We begin with a 64-residue minibinder and its target, a lysozyme inhibitor LprI family protein from Paraburkholderia.

Here is the target: MKNNVLALASFLIAVSLNTSAETRYSGKFDYRKFEPSTTYFQGRTSAQVDHLCKTGEHAGTGDIEECGHRDFERATAKLDKIIASSTADIKKNDVDLARDNQPAALPYFLKAETAWRQYRDNTCYSGSYQIGEASLKYVDFWHCMATMTQNHAKELTRKDE

And here is the starting design: MKRSPQDEAYLKLLRRVLARELGLPESSFESEEDVAKVDTSGFTPEQRVFFEALKRILKKLSRQ

Folding the sequences together gives this model.
């Protein structure tokens, strides 16, 4: 007990240094280190998760956070398929361009997609940090990521109008 | 207010959860004007931080 008072003083110095840095919502985060939404929804069927995410019935903040994360995962899967298809088509066309002594298009398409991903990530990080140290920080982040990725996928498949 | 279907669906979920967590009707979060009328005098510090974050999200979405 008496040693605990001295250890608490030393511990309080160390704890004070640690607590000045620590909440789940403080500081920088890397979205790529988050576990998949399926880990959060483990034990629920896909239909149960669909209903929860559509209606919000009995949903908490963690549920809507992971619903947004799930939406982003789905949007990413769709975008990856579109990029793979576009890559294959552009590669095929580049063979013809090379026969005509013209430059390849594929490197610029890939650079554009890389730049777009960086733009998306920074936009959503900026918006999330502007929310501040709150439970809604990640709710906002995943909604931003999902929406931007869905819109980009639409744009890559729909050019004219 | 001109919102995408994704933003409308998101706001519906957000409004429902936040009303429950703050003990308020969902109608309290329909607009920035409604939110401005909310009586926060009884909020805990944690509820106040939560409410301020909500206000920032609503403002962000109104600028889109």
């Amino acid at each position: 007990m008496k040693n605990n008072v001295l250890a608490l003083a030393s511990f309080l110095i160390a704890v004070s240094l640690n607590t000045s840095a620590e909440t789940r919502y403080s500081g920088k985060f890397d979205y790529r280190k988050f576990e998949p939404s399926t880990t959060y929804f483990q034990g629920r069927t896909s239909a149960q998760v669909d209903h929860l995410c559509k209606t919000g019935e009995h949903a908490g903040t963690g549920d809507i956070e992971e619903c947004g994360h799930r939406d982003f995962e789905r949007a990413t899967a769709k975008l990856d398929k579109i990029i793979a298809s576009s890559t294959a088509d552009i590669k095929k066309n580049d063979v013809d361009l090379a026969r005509d002594n013209q430059p390849a298009a594929l490197p610029y398409f890939l650079k554009a997609e890389t730049a777009w991903r960086q733009y998306r990530d920074n936009t959503c990080y900026s918006g999330s940090y502007q929310i501040g140290e709150a439970s809604l920080k990640y709710v906002d982040f995943w909604h931003c990521m999902a929406t931007m990725t869905q819109n980009h996928a639409k744009e890559l498949t729909r050019k004219d109008e | 207010m001109k919102r995408s279907p994704q933003d409308e669906a998101y706001l519906k979920l957000l409004r429902r959860v936040l009303a429950r967590e703050l003990g308020l009707p969902e109608s309290s979060f329909e607009s920035e004007e409604d939110v401005a009328k909310v009586d926060t005098s009884g909020f805990t510090p944690e509820q106040r931080v939560f409410f301020e974050a909500l206000k920032r999200i609503l403002k962000k979405l109104s600028r889109q």

Every structure we discuss is modelled, and every effect on binding is a prediction, not a measurement.

The binder meets the target with two helices. On helix 1, Q6 hydrogen-bonds to target Q150 and N151, and D7 to target H143, while Y10 rests against target V139 and H143. Further along, L13, R16, V17 and R20 cover the target stretch from C53 to I64, and L18 reaches target L136. On helix 4, F50, A53 and I57 gather around that same leucine, R56 holds target I131, and K60 forms a salt bridge with target D140.

Each trial alters the best design so far, which we call the parent, and is judged against it.

## Trial 1: D7S+Y10Q+L13Y

Due to D7S+Y10Q+L13Y, the predicted interaction is severely undermined. In the parent, these helix 1 residues hydrogen-bond to target H143 and lie against it, V139, C53 and T55. The variant cannot be placed reliably, so we can neither read its contacts nor blame a single substitution.

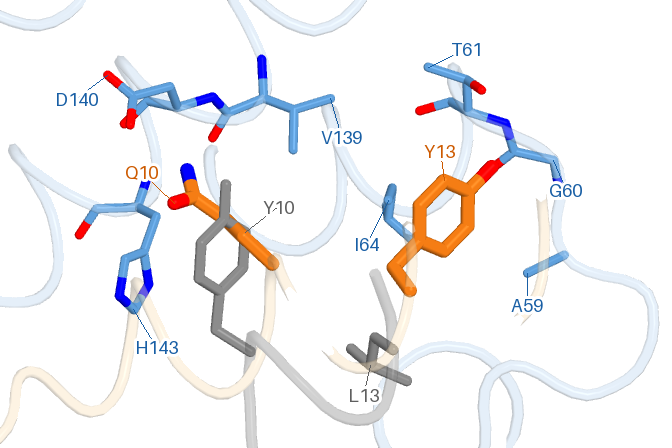
L13Y and Y10Q are laid onto the parent's pose, with old side chains gray, new ones orange, and target residues, including I64, V139 and H143, blue. These views use one predicted model apiece and draw its polar contacts as dashes; a bond that most other predictions lack is treated as absent in the text.

## Trial 2: R20F+F50E+K60Y

For R20F+F50E+K60Y, predicted affinity shows no real departure from the parent, which we keep. The binder gives up R20's hold on target H58 and A59, and K60's salt bridge. Meanwhile, E50 hydrogen-bonds to target S135 and the backbone of S135 and L136, and Y10 gains hydrogen bonds to target D140. Gains and losses may cancel.

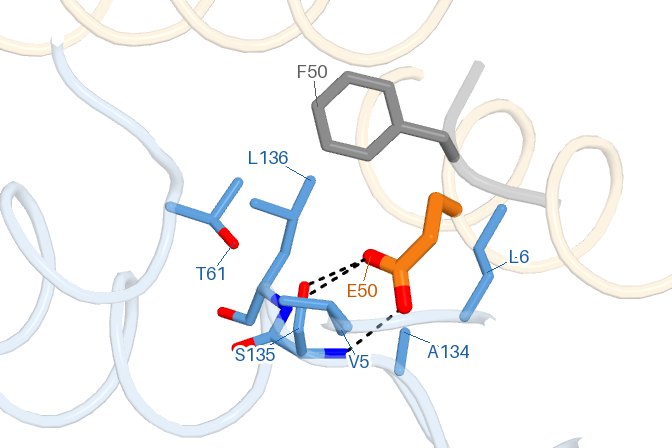
F50E is shown with target A134, S135 and L136.

## Trial 3: V17L

With V17L in place, computed binding stays level. Valine touches target A59, G60, T61 and I64, whereas leucine keeps G60 and T61, and binder V49 picks up target A134. A slightly longer aliphatic side chain seems tolerated, but we stay with valine.

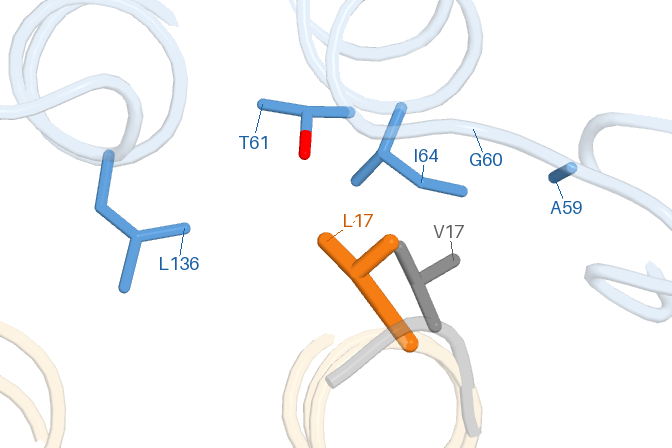
V17L is shown with target A59, G60, T61 and I64.

## Trial 4: Y10T

The Y10T change hurts predicted binding. Threonine touches target H143 and hydrogen-bonds to it, but loses tyrosine's contact with target V139, which binder L14 now meets. Binder Q6 also loses its bond to target N151. Threonine may be too short to cover this patch.

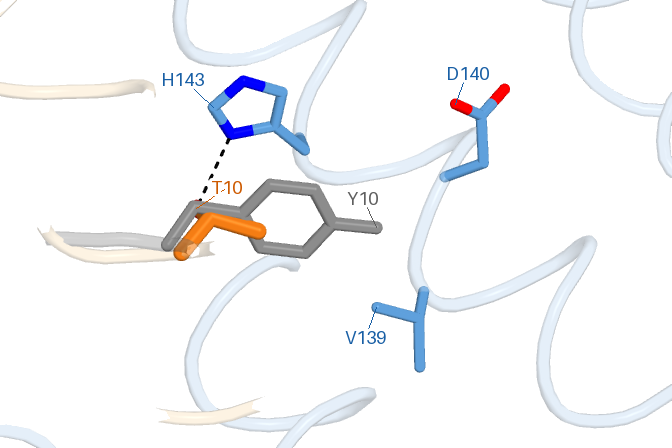
Y10T appears beside target V139, D140 and H143.

## Trial 5: F50I

With F50I applied, binding is expected to be enhanced, and this becomes the parent. Phenylalanine lies against target L136, while isoleucine only grazes it and S135. Next door, binder V49 gains contact with target A134. Perhaps the smaller residue lets helix 4 settle better, though the contacts give no clear explanation.

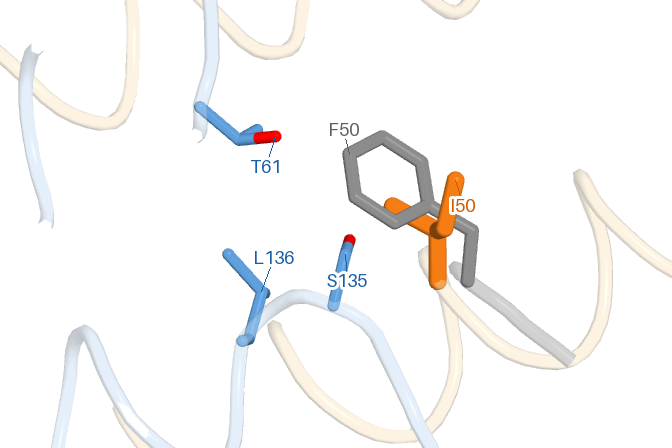
F50I appears beside target T61, S135 and L136.

## Trial 6: L54Y

Due to L54Y, the modelled interaction is reinforced, and we carry the substitution forward. At this helix 4 position, leucine and tyrosine both merely brush target L136. That target residue gains contact with binder I50 and loses it with binder L18, an exchange that does not obviously explain the improvement.

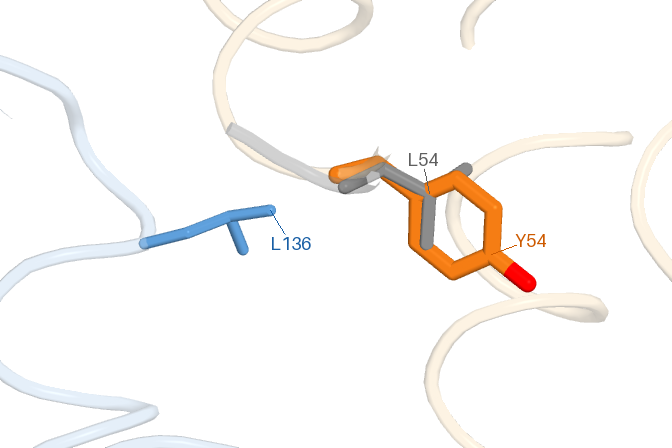
L54Y is drawn with target L136.

## Trial 7: V49K

Predicted affinity with V49K is about that of the parent, so valine stays. Valine sits against target A134, whereas lysine only skims it and E133. Despite the neighbouring target glutamate, no salt bridge appears. Elsewhere, binder R16 adds contact with target T55.

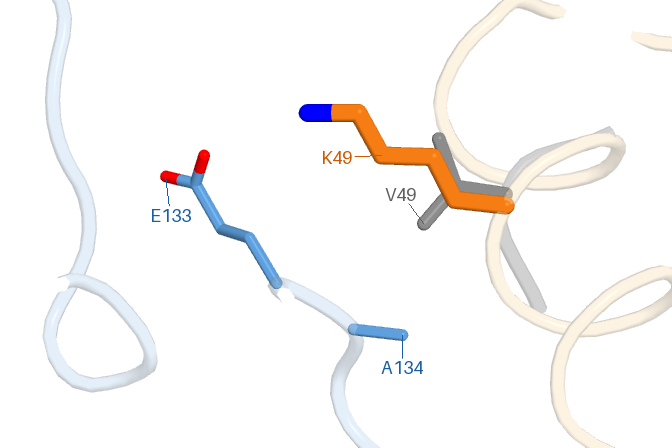
V49K is drawn with target E133 and A134.

## Trial 8: V17A+L18M+E46D

With V17A+L18M+E46D in place, predicted binding rises, and all three enter the parent. Alanine largely gives up valine's contact with target I64, which binder L14 takes over. Flexible M18 settles against target L136, which L18 hardly reaches in the parent. Position 46 makes no lasting target contact either way. The hydrophobic surfaces may fit better, but we cannot credit any one substitution.

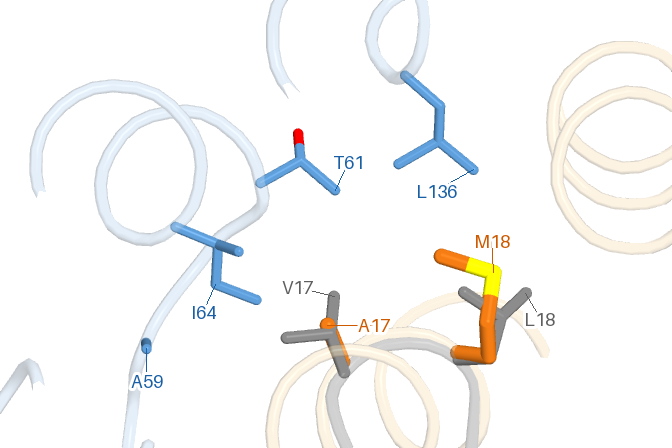
V17A and L18M are shown with target A59, T61, I64 and L136.

## Trial 9: D7L

The D7L change is predicted to hurt binding. Leucine cannot replace aspartate's hydrogen bond to target H143, and that loss is a plausible cause. Binder Q6 and L14 also lose contact with target T147 and I64, respectively. A new hydrogen bond from binder R63 to target Q130 apparently fails to compensate.

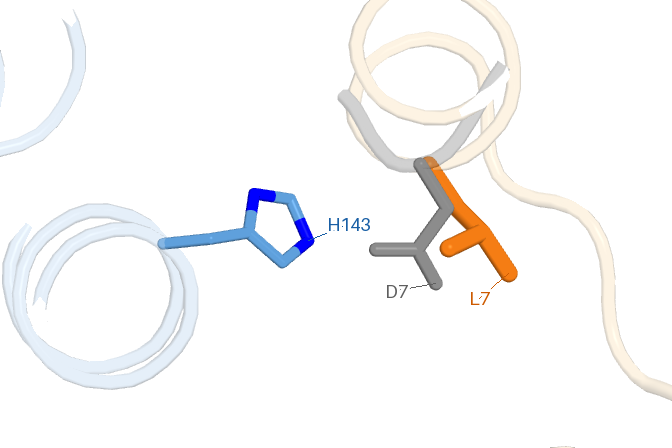
D7L is shown with target H143.

## Trial 10: Y10L+R20M+K60T

With Y10L+R20M+K60T applied, binding is expected to be greatly reduced. Leucine preserves tyrosine's contacts with target V139 and H143. However, M20 loses arginine's contact with target H58 and its hydrogen bond to the A59 backbone, and T60 loses the salt bridge to target D140. These polar losses are our likeliest suspects.

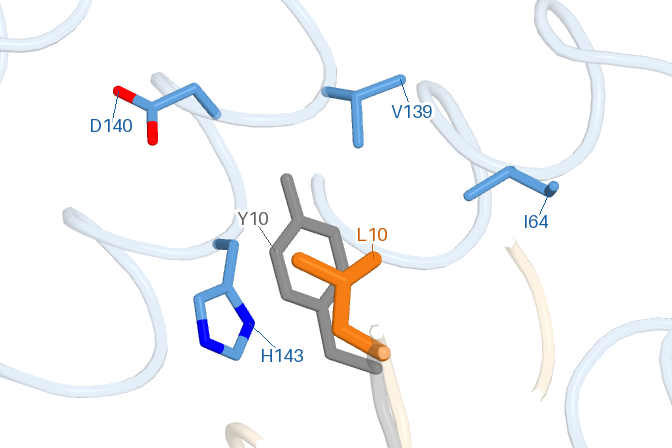
Y10L appears beside target I64, V139, D140 and H143.

## Trial 11: V49A

Due to V49A, the computed interaction is undermined. Valine leans on A134 in a target loop, and alanine scarcely reaches it. Lysine loosens that contact too, without a penalty, so side-chain bulk may matter more here than this particular contact.

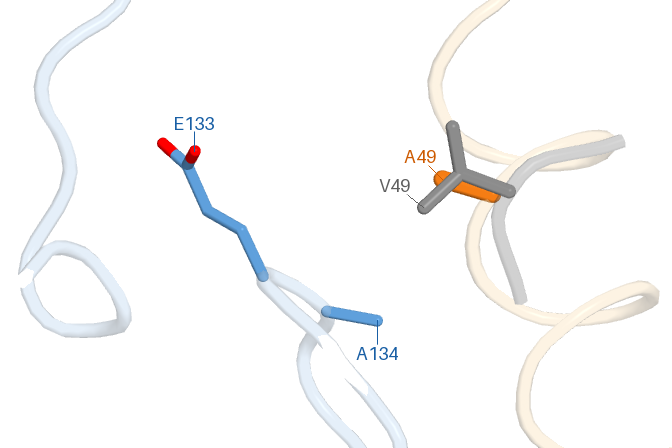
V49A appears beside target E133 and A134.

## Trial 12: Y10L

For Y10L alone, predicted affinity roughly matches the parent, and we keep tyrosine. Leucine still covers target V139 and H143. Binder L14 gains target V139, while Q6 and M18 slip from target T147 and L136. The drop in trial 10 therefore probably involves R20M, K60T or the combination. Trial 2 tolerates replacing both R20 and K60, but there new hydrogen bonds may compensate.

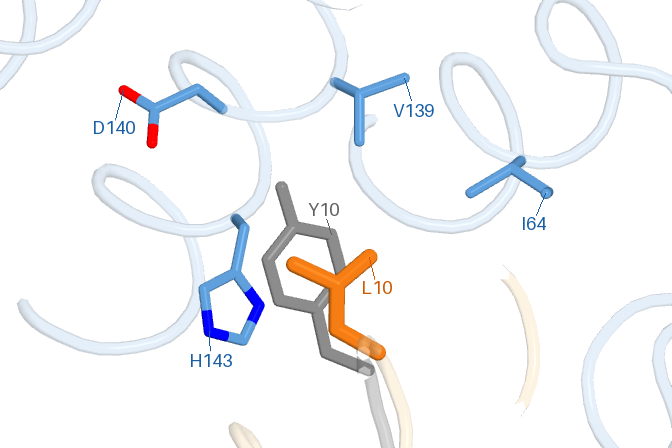
Y10L is drawn with target V139, D140 and H143.

## Trial 13: A17W

With A17W in place, predicted binding falls sharply. Alanine makes only glancing contact, while tryptophan presses against target G60, T61, I64 and L136. Why would more contact hurt? Notice that binder M18 and I50 both lose target L136, and Q6 loses target T147. The large ring may crowd other residues out of position.

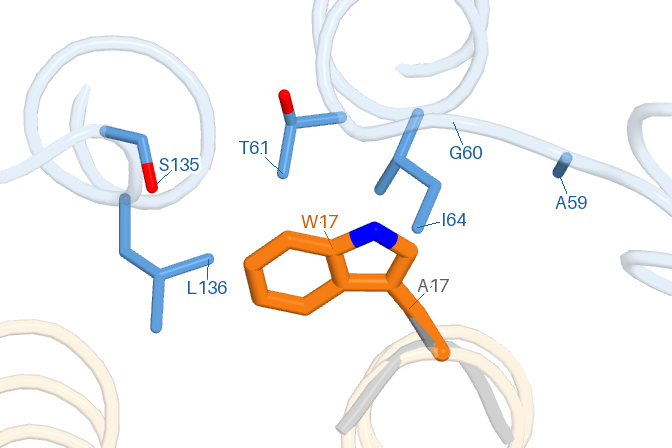
A17W is drawn with target G60, T61, I64 and L136.

## Trial 14: D7N

The D7N change is neutral for predicted binding, and aspartate stays. Asparagine preserves the hydrogen bond to target H143, although binder Q6 loses contact with target T147. Set beside D7L, this suggests that the hydrogen bond matters more than the negative charge.

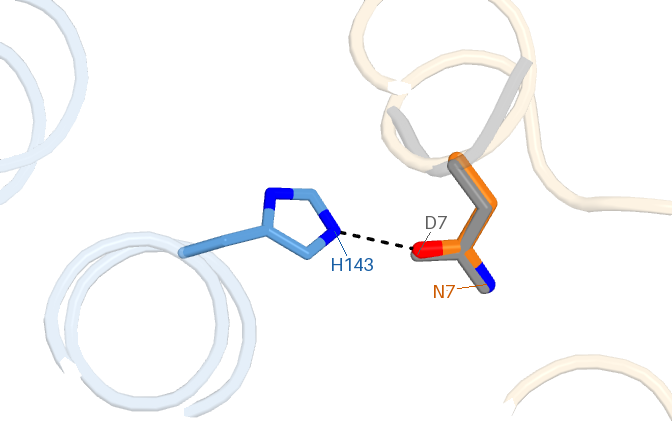
D7N is shown with target H143.

## Trial 15: K12A+A17F+K37D

With K12A+A17F+K37D applied, binding is expected to be much weaker. Positions 12 and 37 have no stable target contact before or after. Unlike alanine, F17 sits firmly against target G60, T61, I64 and L136, while binder L14 and M18 lose target I64 and L136. The resemblance to tryptophan suggests crowding, though we cannot exclude the charge changes.

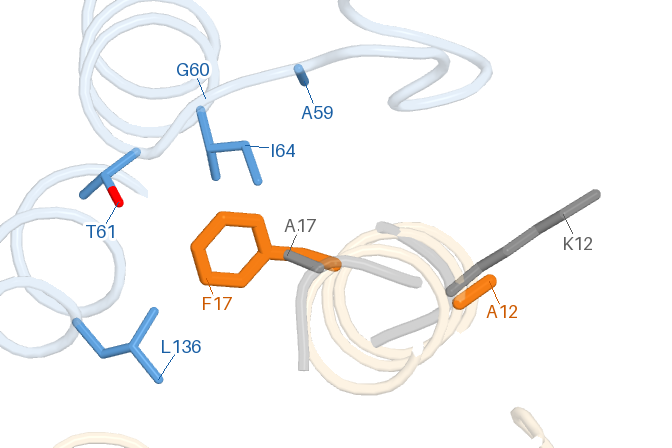
A17F and K12A are shown with target G60, T61, I64 and L136.

## Trial 16: R20K

Computed affinity with R20K hardly departs from the parent, so we retain arginine. Arginine lies along target H58 and hydrogen-bonds to the A59 backbone; lysine bonds to the H58 backbone instead. This target loop seems to accept either long, positively charged donor.

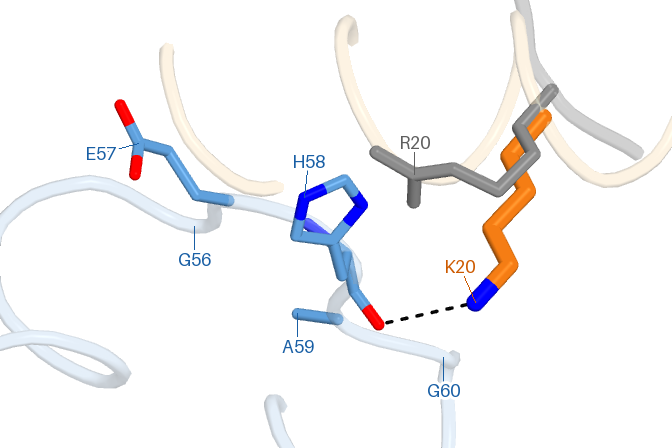
R20K appears beside target E57, H58 and A59.

## Trial 17: D7G

With D7G in place, modelled binding falls steeply. The hydrogen bond to target H143 disappears, and binder L14 loses target I64. Glycine also tends to destabilize helices, which may explain why the penalty exceeds that of leucine.

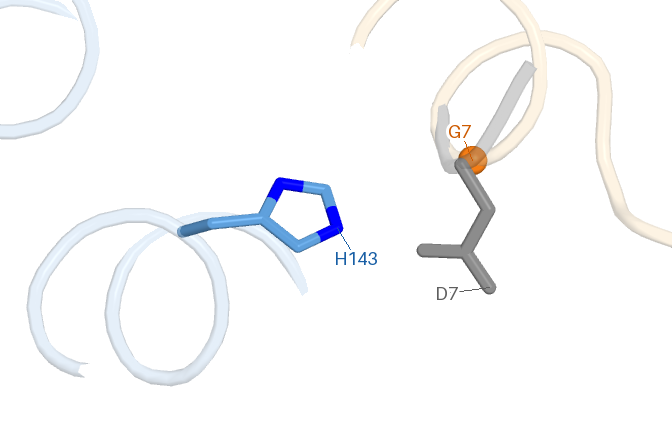
D7G appears beside target H143.

## The final design and what the target wants

The best design comes from trial 8 and carries V17A+L18M+E46D+F50I+L54Y. It is predicted to bind far better than the start, with a confidently modelled interface.

Here is its sequence: MKRSPQDEAYLKLLRRAMARELGLPESSFESEEDVAKVDTSGFTPDQRVIFEAYKRILKKLSRQ

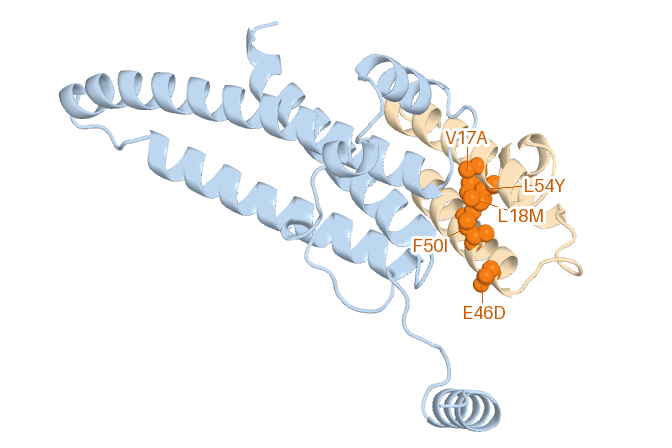
The whole final complex shows the target in pale blue and the binder in pale orange, with side chains that differ from the start as orange spheres.

The predictions favor a closely fitted hydrophobic centre. Binder M18, I50, A53 and I57 surround target L136, while L13 and L14 cover target I64. Position 17 suits a small or aliphatic residue. Position 10 appears to need enough hydrophobic reach to span target V139 and H143, as tyrosine and leucine do. On helix 4, isoleucine is favored over phenylalanine at 50 and tyrosine over leucine at 54, for unclear reasons, and either valine or lysine serves at 49.

Around that centre, the predictions favor polar anchors: aspartate or asparagine at 7 for target H143, arginine or lysine at 20 for the target backbone at H58 and A59, and probably lysine at 60 for target D140, although that position is never changed alone. Binder Q6, R16 and R56 supply further hydrogen bonds, untested by substitution.

Finally, the predictions argue against aromatic bulk at 17, glycine or leucine at 7, threonine at 10, alanine at 49, and giving up the anchors at 20 and 60 with nothing in return.